Q: The target is glutaredoxin, with this sequence: MLLLGRPGCHLCDEARSVVERVAADLGVGWEERSVDDDPELRRRYGDQVPVTFVDGRQHDFWRVDETRLRRALG

The starting minibinder is: SLKQKYINKTKGAIAYVARKARTTKSPKKREKYEILHTMYEIILDKVQEAESDAEVRRVAREMFFPVTAMLAAVN

Predicted structure:
């Protein structure tokens, strides 16, 4: 899983909590990146932050539903 | 039903942004329409997966209407 976030972003903190919990429960690896570190990411995803990806495919934006995320990883 | 109403609205929005992406002469606007296309596809998935009217109303309030406002800003 990949979480695209931004510093100082409260919705990003909420999304990270969900991703951390689900990843730990399912034994799935994940990483986080800031859209501010890459002009292409900021251009394409800056208005959607936080963005979640599962298997390289965009899964959700702004919020992440725990049940829906578990289903995508199961 | 409320679920079917938002399925129809979201499919309409998908068709609209796909057409705008094909016809605009602005590469910058084309990218924005393509981004919105993906966002509406995710919304459609969430509406189709919804198990109650309350869940449909949440997706509409939190995603469908704000994304539609973003579309209006591109036009």

A: All structures and effects discussed here are predicted by a model, and none has been tested experimentally.

Q: What does M70K do to the binder?

A: Predicted affinity rises, and this variant becomes the baseline. On binder helix 3, lysine rests against target W62 just as methionine does, so the contacts alone don't explain the gain. Lysine may suit the site by combining a nonpolar stem with a water-friendly tip.

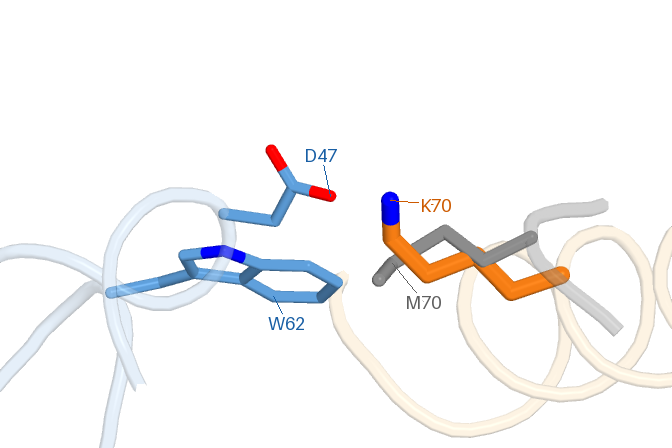
M70K is shown with the old side chain in gray, the new one in orange, and target D47 and W62 in blue. Each close-up shows one of several predicted models, with close polar atoms joined by dashes; the description keeps to bonds found in a majority of the models.

Q: How about P66M, a turn earlier on that helix?

A: It underperforms badly in silico and is dropped. Binder P66 lies against target W62, whereas the methionine variant has no reliable placement on the target. The longer side chain may not fit where the compact ring does.

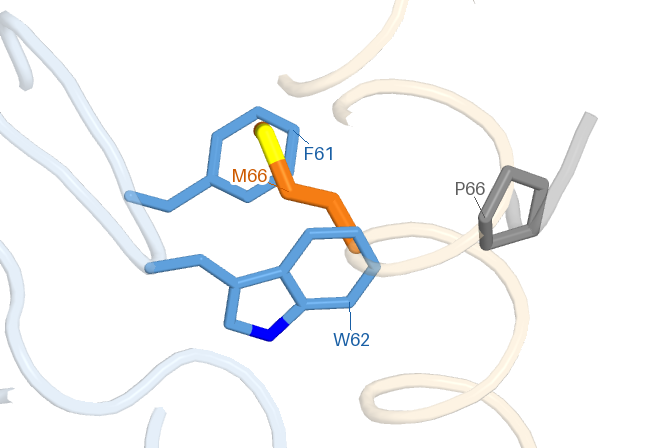
P66M is overlaid on the baseline pose beside target F61 and W62.

Q: And P27A, in helix 2?

A: Predicted binding is essentially unchanged, so proline stays. Neither residue makes lasting contact with the target.

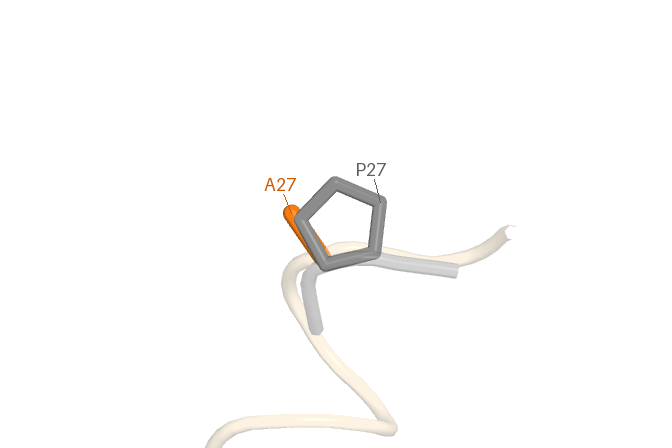
P27A is shown with no target residue close enough to draw.

Q: What happens with E49Q and M63E together?

A: Predicted affinity falls sharply, and the baseline stands. There, binder E49 forms salt bridges with target R68 and R71, while binder M63 touches target F61. The variant's binding arrangement is uncertain. Removing the first charge or placing a new one against an aromatic ring could each be costly.

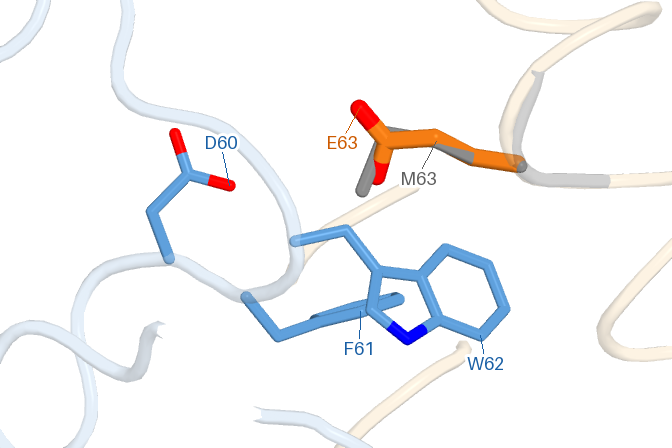
M63E is superimposed on the baseline pose near target D60, F61 and W62.

Q: What if E49Q comes with I42W?

A: The predicted effect is strongly negative, so neither is kept. Binder I42, on helix 2, nestles against the target strand from Q58 to F61. The variant doesn't dock convincingly, perhaps because tryptophan crowds that strand, though E49Q may contribute.

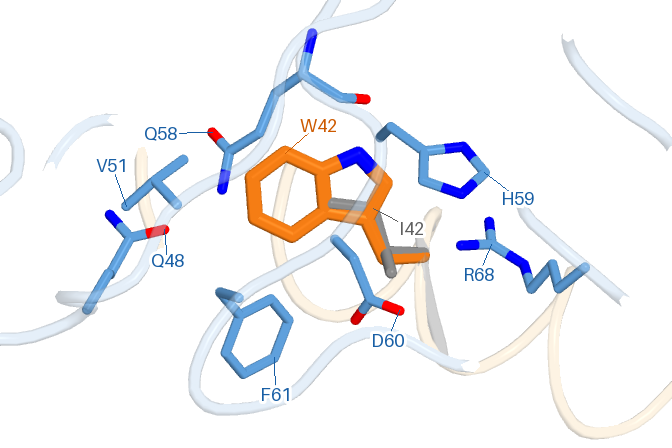
I42W is laid onto the baseline pose among target residues including Q58, H59, D60 and F61.

Q: How do M39I and K46A fare?

A: The modelled interaction gets much weaker, and both are discarded. On helix 2, binder M39 contacts target Q48, F61 and W62, while binder K46 pairs with target D60 and lies against the similarly charged R68. No dependable complex emerges. Branching near the backbone at 39 or losing the lysine could be responsible.

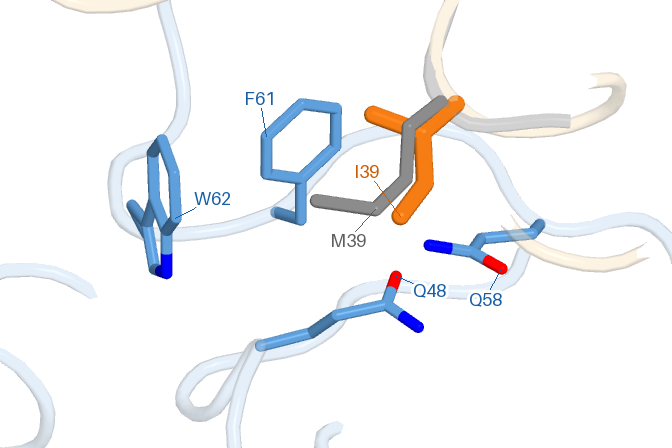
M39I is placed on the baseline pose with target Q48, Q58, F61 and W62.

Q: And M39W with P66T?

A: This pair is predicted to impair binding severely and isn't retained. Both original residues touch target W62, so the mutations may disturb the fit around that ring. With the variant's position uncertain, its contacts can't settle the matter.

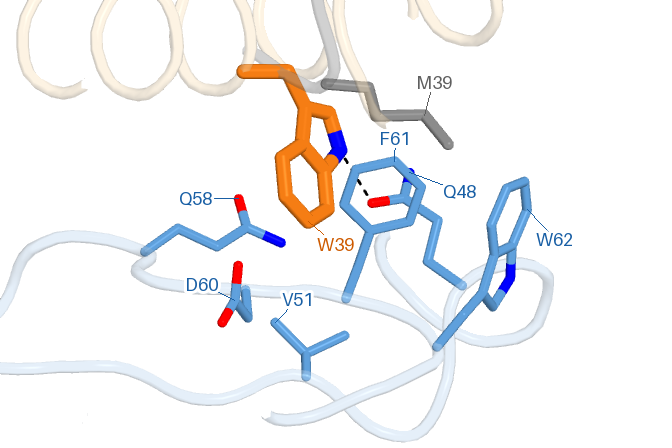
M39W appears among target residues including Q48, F61 and W62.

Q: What about K46G plus M63Q?

A: Predicted affinity drops steeply, leaving the baseline in place. The variant has no clear binding mode. Glycine cannot form the salt bridge to target D60 and tends to loosen helices, while glutamine is a more polar partner for target F61. Either could matter.

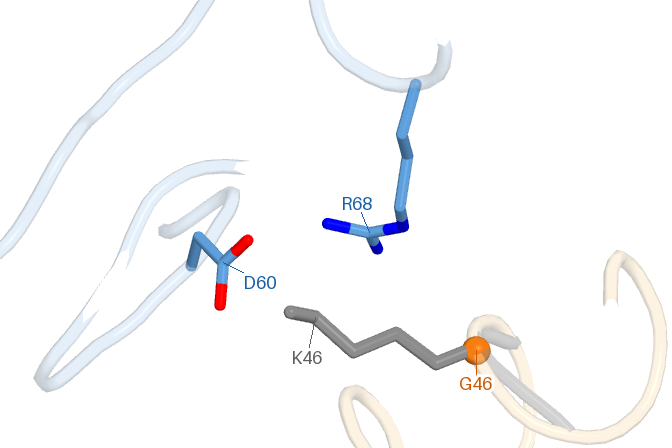
K46G is overlaid on the baseline pose near target D60 and R68.

Q: What does K46D do alone?

A: It underperforms by a wide margin in silico, so lysine stays. An acid might seem suited to target R68, but it also replaces the attraction to target D60 with likely repulsion and shortens the side chain. That may be why no trustworthy docking results.

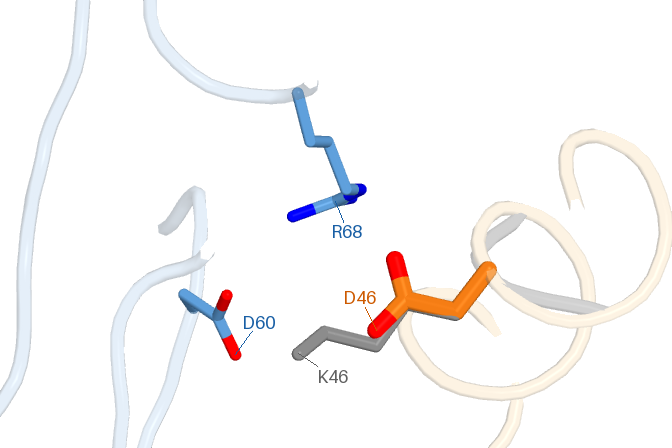
K46D is set on the baseline pose beside target D60 and R68.

Q: How does E31D with M63I compare?

A: The modelled interaction is far weaker, and neither mutation carries forward. Binder E31, on helix 2, forms salt bridges with target R43 and R44. Aspartate has less reach, and isoleucine may fit target F61 less well than flexible methionine, but the variant can't be placed reliably enough to tell.

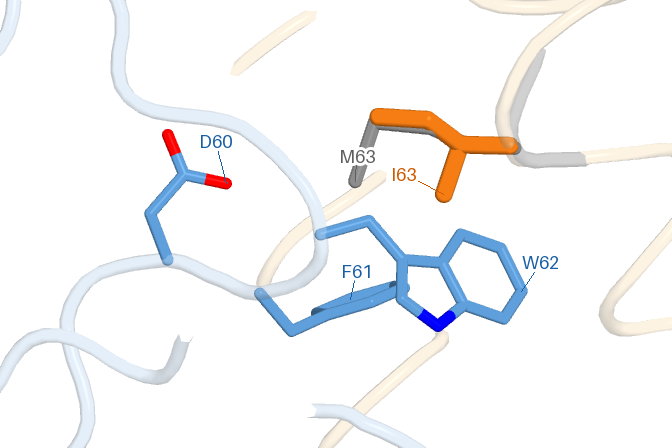
M63I is superimposed on the baseline pose with target D60, F61 and W62.

Q: And E31W by itself?

A: Predicted affinity falls a long way, and glutamate stays. Tryptophan adds bulk and removes the charge that pairs with target R43 and R44. The lack of a well-defined complex suggests that this pairing helps anchor the binder.

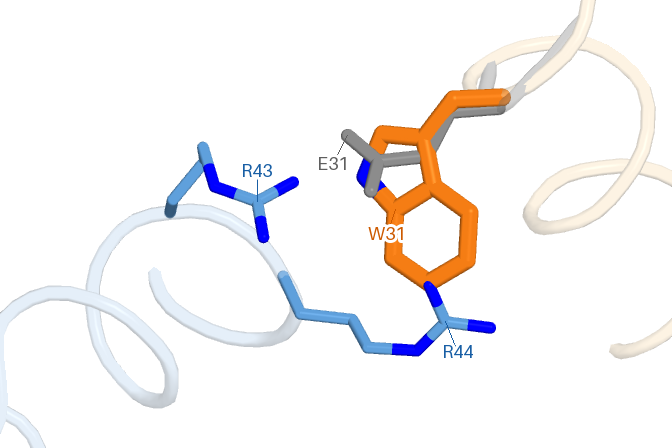
E31W is laid onto the baseline pose next to target R43 and R44.

Q: What comes of T38H and M39F?

A: Their predicted effect is heavily negative, so both are set aside. Binder T38 leans on target Q58, beside the patch that binder M39 covers. Neighboring rigid rings may be hard to accommodate here, and the variant finds no convincing fit.

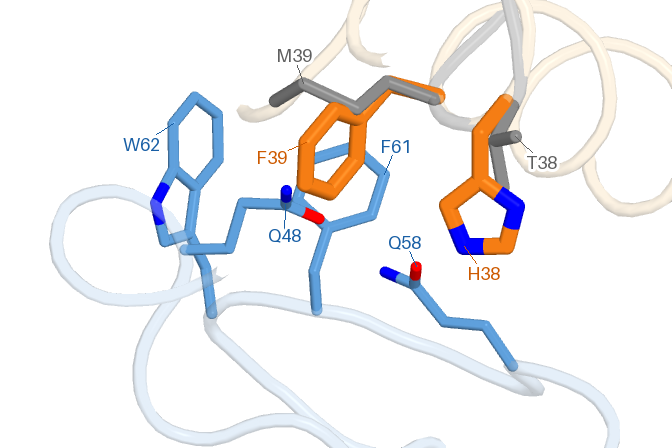
T38H and M39F are overlaid on the baseline pose with target Q48, Q58, F61 and W62.

Q: What about T38I and M39Q at the same positions?

A: This variant outperforms the baseline in silico and replaces it, with K70 retained. Binder I38 keeps the contact with target Q58 and offers more nonpolar surface. Binder Q39 gives up target W62, still touches Q48 and F61, and adds a hydrogen bond to Q48. Glutamine plausibly preserves methionine's slender shape while supplying a polar tip, though the credit can't be divided between the mutations.

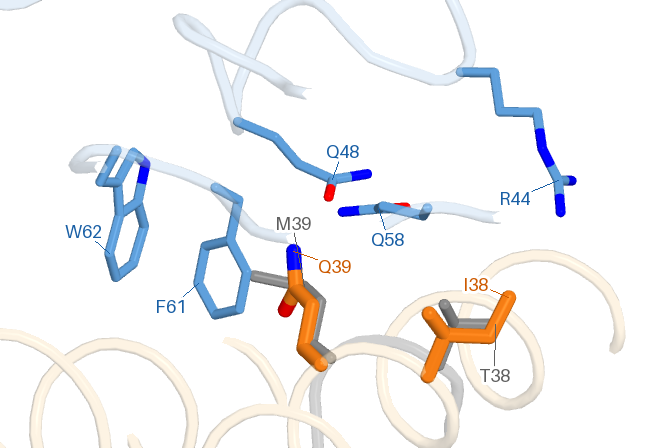
T38I and M39Q are shown with target R44, Q48, Q58, F61 and W62.

Q: How do I35V and Q39Y do?

A: They are predicted to impair binding greatly and are dropped. Binder I35, on helix 2, rests on target R44, and valine offers less surface. Tyrosine replaces the amide that bonds to target Q48 with a large ring. Either might explain why the binder's placement becomes uncertain.

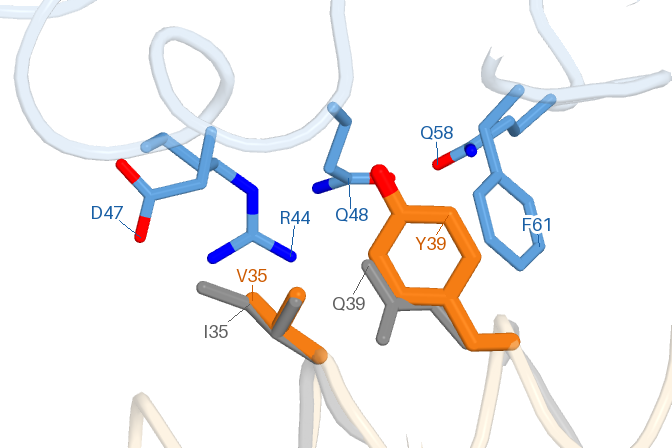
I35V and Q39Y are placed on the baseline pose near target R44, Q48 and F61.

Q: And I38T with K46E?

A: Predicted affinity falls sharply, so the baseline holds. Its K46 pairs with target D60 and D65, both of which would be expected to repel glutamate. That fits the K46D result, but restoring threonine beside target Q58 may also cost something. No reliable complex is available to inspect.

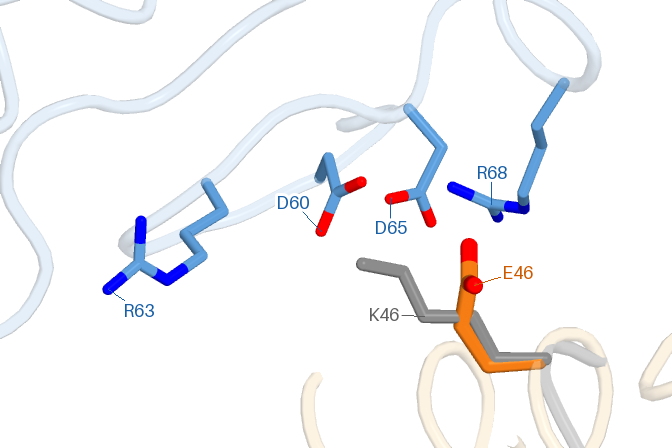
K46E is overlaid on the baseline pose among target D60, R63, D65 and R68.

Q: What happens with E31D and I35Y?

A: The variant badly underperforms in silico and isn't kept. Both original residues engage target R44, and binder E31 also reaches target R43. A shorter acid, a bulkier neighbor or both may disrupt this corner, leaving the docking unresolved.

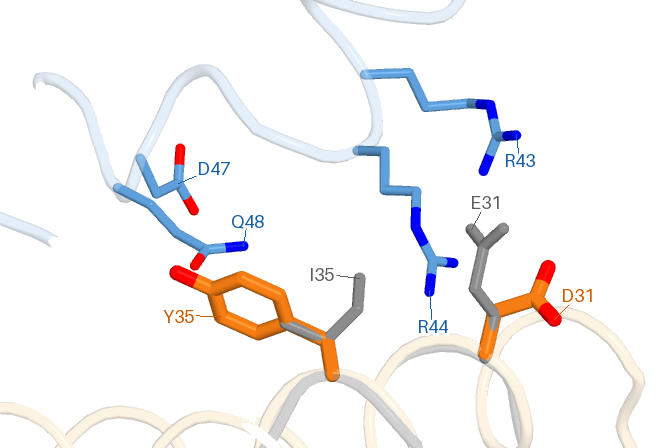
E31D and I35Y are set on the baseline pose with target R43, R44, D47 and Q48.

Q: What do K46Y and A69K do?

A: The modelled interaction gets stronger, and both join the baseline. Binder Y46 trades lysine's salt bridges for a hydrogen bond to target D60 and lies against D60, R63, D65 and R68. A broad, neutral ring may suit this mixed-charge patch, and it removes a positive charge beside R68.

Elsewhere, binder D45 settles against target R68 and binder M63 against target R63. Binder Q39 loses its packing with target Q48, and binder E49 its salt bridge to target R68. Binder K69, on helix 3, has no persistent target contact, so tyrosine is the likelier cause, although it isn't tested alone.

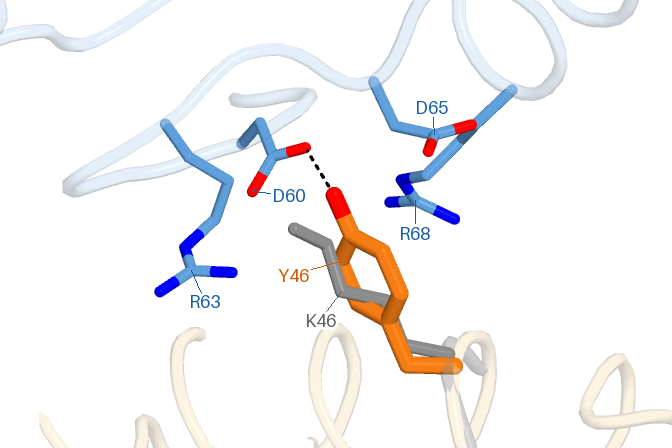
K46Y is shown with target D60, R63, D65 and R68.

Q: How about Y46Q with E49Y?

A: The predicted effect is large and negative, so neither is adopted. Binder Q46 still hydrogen-bonds to target D60 and touches R68, but lacks the ring's wider packing. Binder Y49 touches target R71 without the salt bridge. Binder I42, I43 and D45 also lose packing against target D60, F61 and R68, respectively, while binder Q39 and M63 gain it against target Q48 and W62. The hydrogen bond apparently can't offset the lost packing, the lost charge or both.

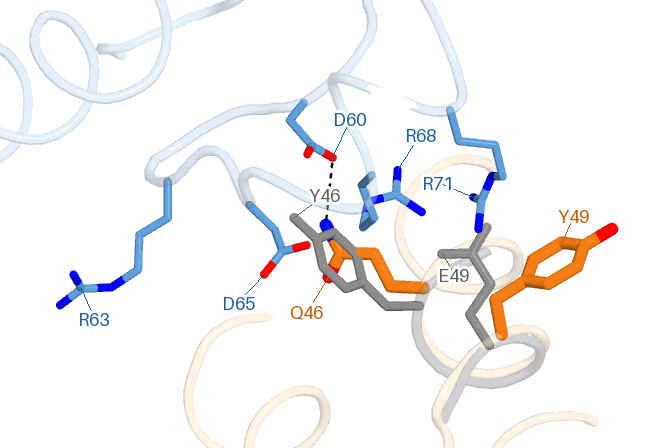
Y46Q and E49Y appear with target D60, R63, D65, R68 and R71.

Q: Which design comes out best overall?

A: The one carrying T38I, M39Q, K46Y, A69K and M70K. It far outperforms the start in silico, and its interface is predicted with confidence. Its sequence is: SLKQKYINKTKGAIAYVARKARTTKSPKKREKYEILHIQYEIILDYVQEAESDAEVRRVAREMFFPVTKKLAAVN

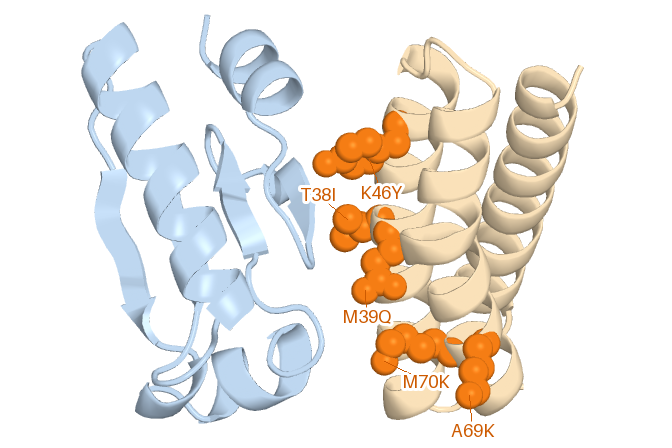
The whole final complex shows the target in pale blue, the binder in pale orange and the side chains that differ from the start as orange spheres.

Q: What does this target want from a binder?

A: The predictions favor a close-fitting, largely nonpolar center. Binder I38, I42, I43, M63, P66 and V67 cover the target stretch from Q58 to R63, especially F61 and W62. Binder position 39 appears to suit a flexible, slender side chain, with glutamine bonding to target Q48. At binder position 46, the favored design has a tyrosine that both packs broadly and bonds to target D60.

Around that center, the predictions favor complementary charges. Binder E31 meets target R43 and R44, with binder I35 also resting on R44. Binder D45, E49 and E62 pair with target R68, R71 and R63, respectively. In the final complex, binder K70 reaches target D47 while lying against W62.

The clearest things to avoid in the binder are aspartate at 46, tryptophan at 31 and methionine at 66, each of which sharply lowers predicted affinity alone. Aromatic rings at 35, 39 or 42 and replacements for E49 or M63 also look unfavorable, though that evidence comes only from paired mutations.